# Side-chain swaps in a minibinder against a DUF2478 domain-containing protein

The target was a DUF2478 domain-containing protein from Rhodospirillales.

Target sequence: MSDQDTQAIRAAAVLYTPEMTERSVLAAFAEEQKTKGLKVGGLVQQDHLDDQGIKDGIDAIAVDTGEHIPLKRPTESDFINGVCSLDHSALTESTGALRRAINNKADLIIVEKFGEQEQKGAGLADEILSAMAEGIPILILVPASALEQWNRFSGGLADLLPYSPEAIGRWWDGIRAE

Starting binder: SRLRRELRRLLRLVEEGAIAEGYSPGFLSILKRQIERIERRQERGEIDEEQALREMIKVAEKQLEILERRIREAQQ

Here is the predicted structure of the unmutated complex.
Amino acid sequence: MSDQDTQAIRAAAVLYTPEMTERSVLAAFAEEQKTKGLKVGGLVQQDHLDDQGIKDGIDAIAVDTGEHIPLKRPTESDFINGVCSLDHSALTESTGALRRAINNKADLIIVEKFGEQEQKGAGLADEILSAMAEGIPILILVPASALEQWNRFSGGLADLLPYSPEAIGRWWDGIRAE
Amino acid sequence: SRLRRELRRLLRLVEEGAIAEGYSPGFLSILKRQIERIERRQERGEIDEEQALREMIKVAEKQLEILERRIREAQQ
């Protein structure tokens, strides 16, 4: 590998709208690459369902370990006490998953998602920018409604992709051919 | 040195251009992190000062090219 490869930014934002996310395209892509023997890290999201099969929350899932990180759950105490303890635990575990992927020089990092905290420069923002600056291939799920904030956040240094397995595959083939 | 002056010149051009065009938060944050990565390699002795400065100049030049291309595209 040449010094130019270590300076390249290899990032893409996958743009989505709410009706497109019933089945995670990025989670499927991550598993496909892991089956091929690649080191894939980062975070995907999955609905959490109660005993009756009704959505009552959201989990992040660490791509490298399969561990679930609760992001949202209904509790009566959240209204009175706020959500500080759950937010801190979820953030610590989520940043840990991203930092682990960066430190282990993953072949690919998945991030679901560039949400409200990241749009404010908080949450996972530092880890996403660090992965980009390291030149590690990274796919980030970005709401179409946040495209302007994403462009300011990424400095226009990431490719923009539709929510499509085919577009992701073409992007990835380009990265792998380097 | 000549390399240090060139690096300072390039970093100033990138910073001024990014701020003027409204791309400064993410663009500059990523550039800063790239520079810091090179500095850490120099501090660990993996590269000498001349090599570090040449790598930083390459990063700054690439970022300036990207910025200039984005400005042209926005004006069309």
């Amino acid at each position: 590998m040449s010094d130019q490869d270590t300076q390249a930014i290899r990032a893409a934002a996958v743009l989505y709208t709410p009706e497109m996310t019933e089945r995670s395209v990025l989670a499927a892509f991550a598993e496909e690459q892991k089956t091929k023997g690649l080191k894939v890290g980062g975070l995907v999201q999955q609905d959490h369902l109660d005993d009756q099969g009704i959505k009552d929350g959201i989990d992040a899932i660490a791509v490298d370990t399969g561990e679930h990180i609760p992001l949202k759950r209904p509790t009566e105490s959240d209204f009175i006490n706020g959500v500080c303890s759950l937010d801190h635990s979820a953030l610590t575990e989520s940043t840990g998953a991203l930092r682990r992927a960066i430190n282990n020089k993953a072949d690919l990092i998945i991030v679901e998602k560039f949400g409200e905290q990241e749009q404010k420069g908080a949450g996972l923002a530092d880890e996403i920018l660090s992965a980009m600056a390291e030149g590690i291939p990274i796919l980030i799920l970005v709401p179409a409604s946040a495209l302007e904030q994403w462009n300011r956040f990424s400095g226009g240094l990431a490719d923009l992709l539709p929510y499509s397995p085919e577009a992701i595959g073409r992007w990835w083939d380009g990265i792998r051919a380097e | 040195s000549r390399l240090r002056r060139e690096l300072r010149r390039l970093l100033r051009l990138v910073e001024e251009g990014a701020i003027a065009e409204g791309y400064s938060p993410g663009f500059l944050s990523i550039l800063k992190r790239q520079i810091e990565r090179i500095e850490r390699r120099q501090e660990r002795g993996e590269i000498d000062e001349e090599q570090a400065l040449r790598e930083m100049i390459k990063v700054a030049e690439k970022q300036l090219e990207i910025l200039e291309r984005r400005i042209r595209e926005a004006q069309q």

All structures and outcomes described here were predicted computationally, and none was tested by experiment.

## 1. F27I+R33L

F27I+R33L, both in the binder's second helix, was predicted to weaken binding, and the starting design remained the running best. F27 had rested against target G155 and L157, while R33 had formed a salt bridge with target D126, hydrogen-bonded to S130 and lain across L129 and A133. Leucine cannot supply those polar interactions, but the variant could not be placed reliably on the target, and either swap may have been responsible.

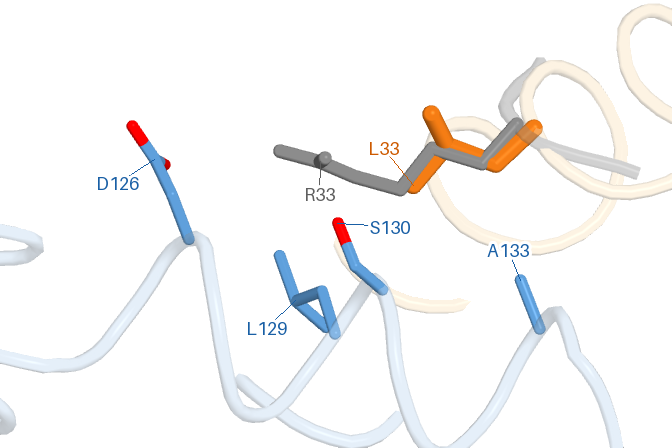
R33L beside target D126, L129, S130 and A133, with the old side chain gray, the new one orange and the target's residues blue. Dashes in these pictures mark polar contacts in a single prediction; some don't hold up in repeat predictions, and the text doesn't count them.

## 2. G22P+Y23D

Binding was predicted to strengthen with G22P+Y23D, which became the running best. Both positions lie in the loop before helix 2, where G22 had made no lasting contact and Y23 had only grazed target G155. P22 formed a backbone hydrogen bond to target R152, and D23 settled against N151, R152 and G155. Proline may have stiffened the loop, and aspartate plausibly suited the nearby positive charge, although their contributions were not separated.

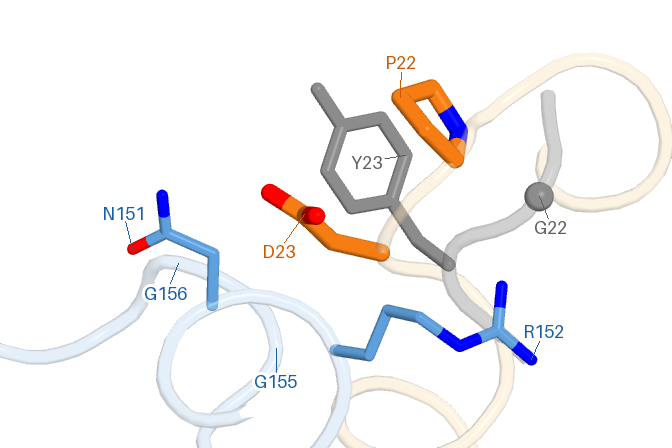
G22P and Y23D with target N151, R152, G155 and G156.

## 3. R33P

R33P was computed to be strongly unfavorable and was discarded. Arginine had engaged target D126, L129 and S130, whereas the variant had no dependable bound position. Proline lacks both the charge and the backbone NH needed within a helix, so it probably disturbed helix 2 as well as removing these contacts.

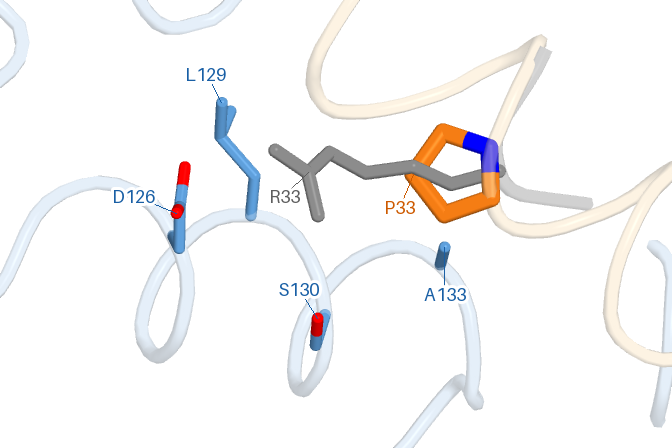
R33P laid onto the earlier design's pose, with target D126, L129, S130 and A133.

## 4. G26I+F27I

G26I+F27I was predicted to weaken binding greatly, leaving the running best unchanged. In helix 2, G26 had shared a backbone-to-backbone hydrogen bond with target R152, and F27 had touched L157. The variant's placement was uncertain. A branched side chain at position 26 may have obstructed the close approach that glycine allowed, though the loss of phenylalanine could also have contributed.

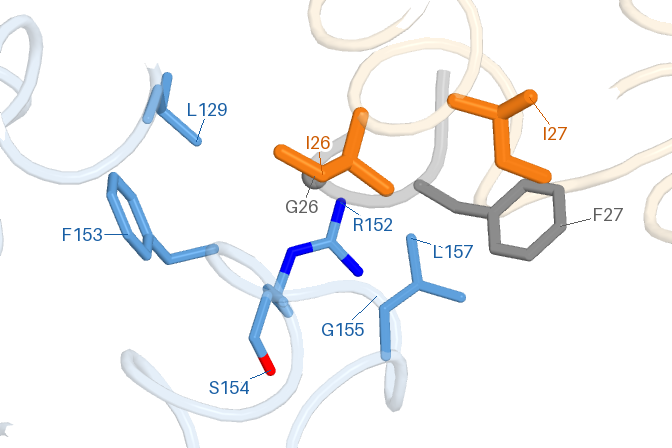
G26I and F27I near target L129, R152, F153, S154, G155 and L157.

## 5. Q63W

Q63W, in helix 3, left predicted binding essentially unchanged and was not adopted. Glutamine had scarcely reached target L157, whereas the larger tryptophan packed against it. Binder Q34 also gained a hydrogen bond to the backbone of target A133. These additions brought no evident benefit.

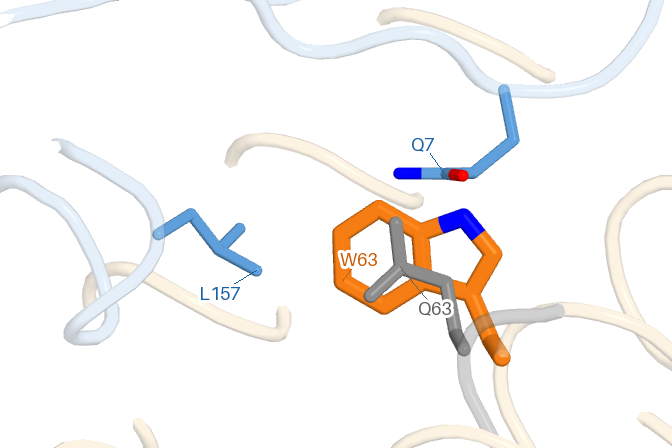
Q63W with target Q7 and L157.

## 6. Q34R

Q34R was computed to be favorable and was carried forward. Glutamine at this helix 2 position had simply rested on target A133. Arginine kept that contact, reached I9 and hydrogen-bonded to the backbone of Q7, while binder V59 came against target T6. The longer hydrogen-bond donor apparently helped to engage the target's N-terminal segment.

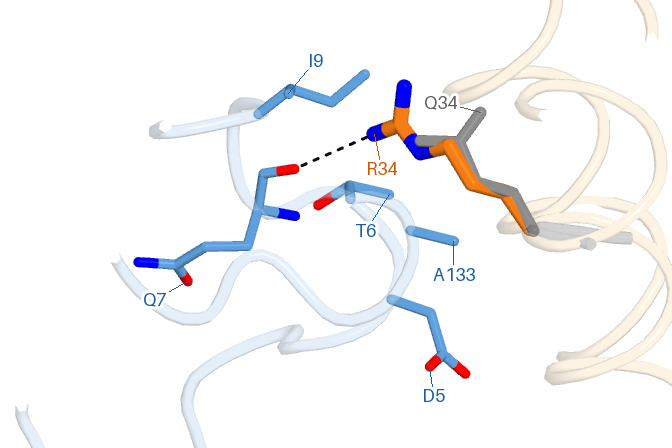
Q34R with target D5, T6, Q7, I9 and A133.

## 7. F27W+R37Y

A large loss of predicted binding followed F27W+R37Y in helix 2, and the variant was dropped. W27 touched target G155 and L157, as phenylalanine had. Y37 still lay against target E134 but lost the arginine's salt bridges to D5 and E134. Binder I38 also parted from target D5, and binder R70 from target G156. Removing a positive charge between acidic residues was a likely cause, although the bulkier W27 may have shared the blame.

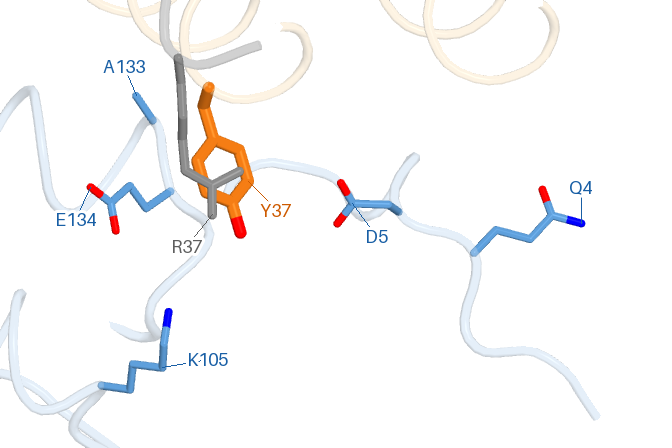
R37Y with target Q4, D5, K105, A133 and E134.

## 8. E55R

E55R, in helix 3, was predicted to strengthen binding and entered the running best. Glutamate had placed a negative charge near target D5, whereas arginine formed a salt bridge with D5 and packed against both D5 and T6. Binder R37 also no longer sat near the like-charged target K105. Turning repulsion into attraction at D5 most simply explained the gain.

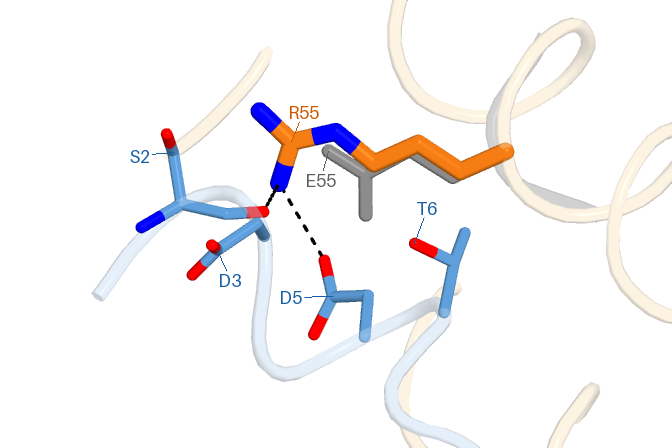
E55R with target S2, D3, D5 and T6.

## 9. R33Q

Predicted binding weakened sharply with R33Q, which was rejected. Glutamine preserved the packing on target L129 but lost the salt bridge to D126 and the hydrogen bond to S130. Because this lone swap was compatible with a helix, it suggested that arginine's charge and reach mattered, consistent with the leucine and proline variants.

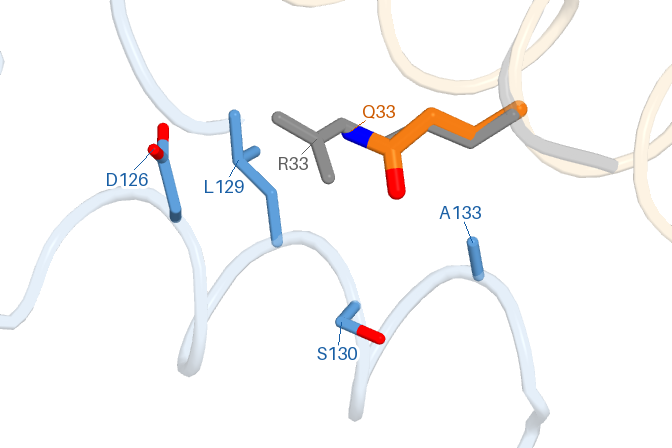
R33Q with target D126, L129, S130 and A133.

## 10. K58Q

K58Q was computed to be roughly neutral, so the running best stood. Lysine and glutamine both leaned on target T6 from helix 3, suggesting that this contact did not require a positive charge.

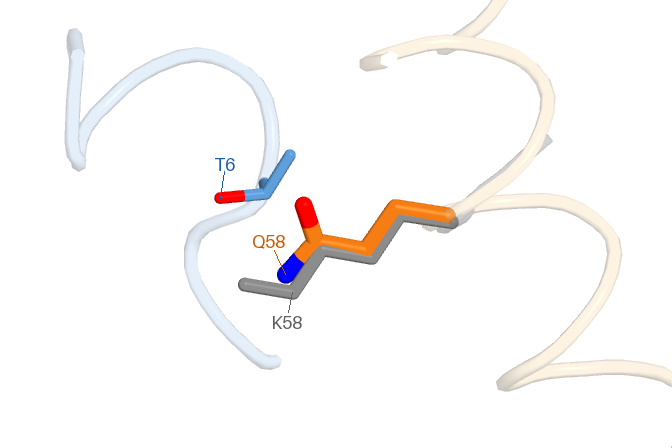
K58Q beside target T6.

## 11. G17V+F27L+K32R

G17V+F27L+K32R was computed to be unfavorable and was set aside. Neither position 17 in helix 1 nor position 32 in helix 2 held a steady target contact before or after, and L27 retained phenylalanine's contacts with target G155 and L157. Binder D23, R34 and R55 even gained contacts, with target R152, the D5 backbone and D3, respectively. The contacts therefore did not explain the loss.

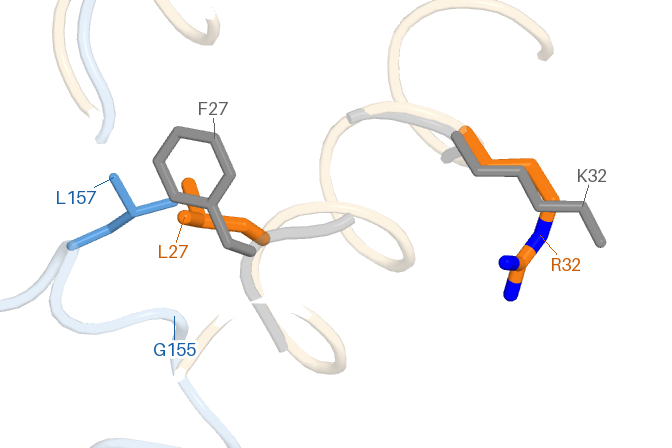
F27L and K32R, shown with target G155 and L157.

## 12. D23E+F27K+I66M

D23E+F27K+I66M was predicted to weaken binding severely and was not retained. In the loop, D23 had fitted against target N151 and G155, but the longer E23 only brushed R152. K27 kept G155 but lost L157, while M66 in helix 3 still touched L157. A poorer loop fit and a charge beside a hydrophobic patch were both plausible causes.

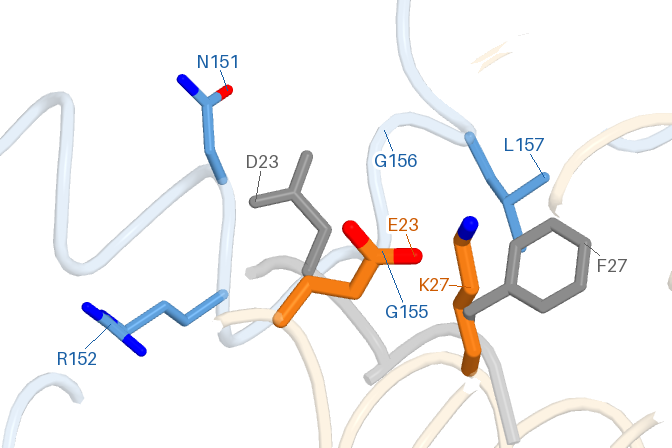
D23E and F27K with target N151, R152, G155, G156 and L157.

## 13. K58R

K58R made little difference to predicted binding, and lysine stayed. Arginine gave up the contact with target T6. Binder R55 gained a contact with target D3, and binder R37 lost its salt bridge to target E134. Together with K58Q, this suggested that position 58 contributed little.

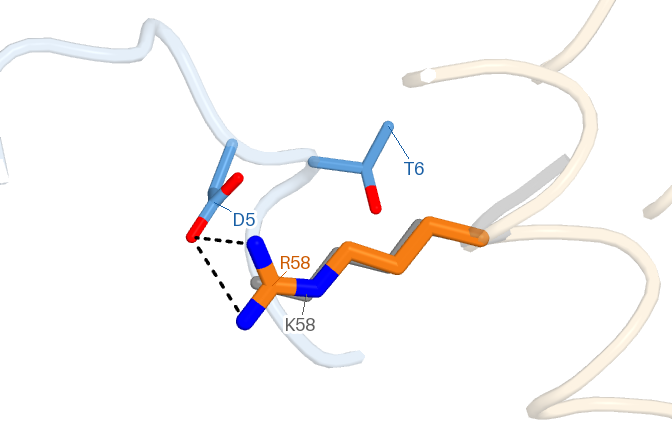
K58R with target D5 and T6.

## 14. L31F+I38V+Q63W

L31F+I38V+Q63W was predicted to strengthen binding and became the running best. In helix 2, position 31 made no steady target contact with either side chain, and the smaller V38 largely withdrew from target D5. W63 packed on target I9 and L157, where glutamine had only skimmed L157.

Binder R34 left target I9 but gained hydrogen bonds to the backbones of D5 and A133. Binder V59 met target D5, while binder R41 and K58 lost their packing on D5 and T6, respectively. Since Q63W alone had been neutral in an earlier design, the gain may have depended on its companions or on the swaps adopted since.

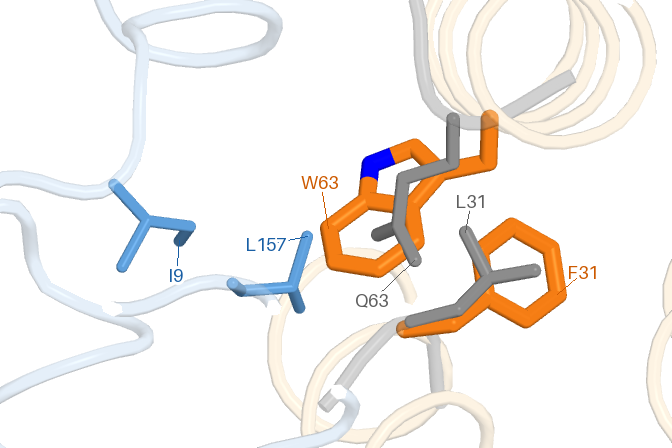
Q63W and L31F, shown with target I9 and L157.

## 15. P22Q+R34Y+R37N

P22Q+R34Y+R37N was computed to be highly unfavorable and was discarded. In the loop, Q22 lost proline's faint contact with target R152. The helix 2 arginines had hydrogen-bonded to the target backbone at Q4, D5, Q7, A133 and E134, and R37 had formed a salt bridge with E134.

The binder shifted, with Y34 lying against target S130, A133 and E134 and hydrogen-bonding to E134, and N37 bonding to D126. Binder I30 gained target I9, but binder D23 left target N151 and G155, and binder R55 lost its packing on target D5. The new contacts probably could not replace the arginine network, though no swap was tested alone.

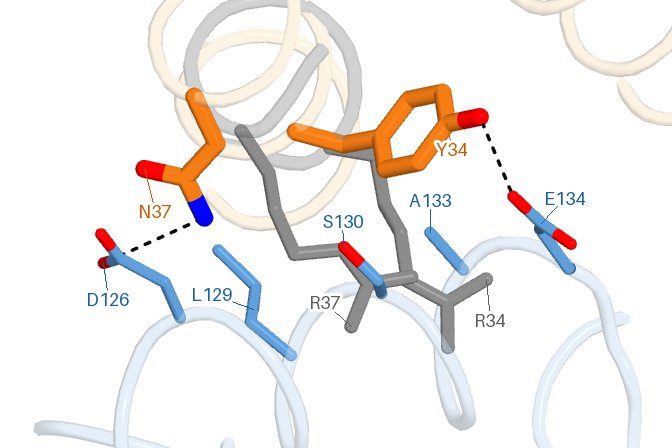
R34Y and R37N with target D126, L129, S130, A133 and E134, the old binder laid onto the new pose.

## 16. The final design and the target's preferences

The best design was variant 14, carrying G22P+Y23D+L31F+Q34R+I38V+E55R+Q63W. Its interface was modelled with confidence, and it was predicted to bind far more strongly than the starting design.

Final binder: SRLRRELRRLLRLVEEGAIAEPDSPGFLSIFKRRIERVERRQERGEIDEEQALRRMIKVAEKWLEILERRIREAQQ

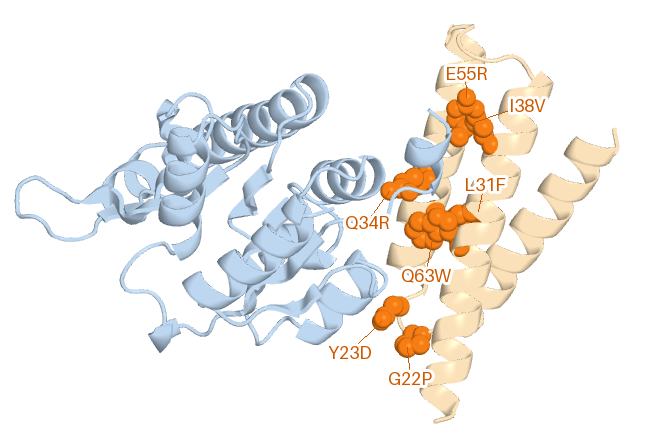
The final complex, with the target pale blue, the binder pale orange and side chains that differ from the start as orange spheres.

The predictions favored long, positive side chains facing the target's acidic residues and backbone carbonyls. Single swaps supported binder R33 at target D126 and S130, R34 at the N-terminal backbone, and R55 at D5. Binder R37 and R40 paired with target E134, R41 paired with D5, and R70 bonded to the backbone of G155 and G156.

The favored design also placed hydrophobic binder residues F27, I30, W63 and I66 around target L157, with I30 extending to L129, M132 and A133, and W63 to I9. Near target R152, it used P22, a short acidic D23 and a glycine at position 26.

The predictions argued against replacing R33 or placing a negative charge at position 55. Variants that replaced G26, F27 or R37 were also all computed to be unfavorable, although each carried other swaps. Position 58 tolerated both alternatives tried, and extra contacts alone did not ensure stronger predicted binding.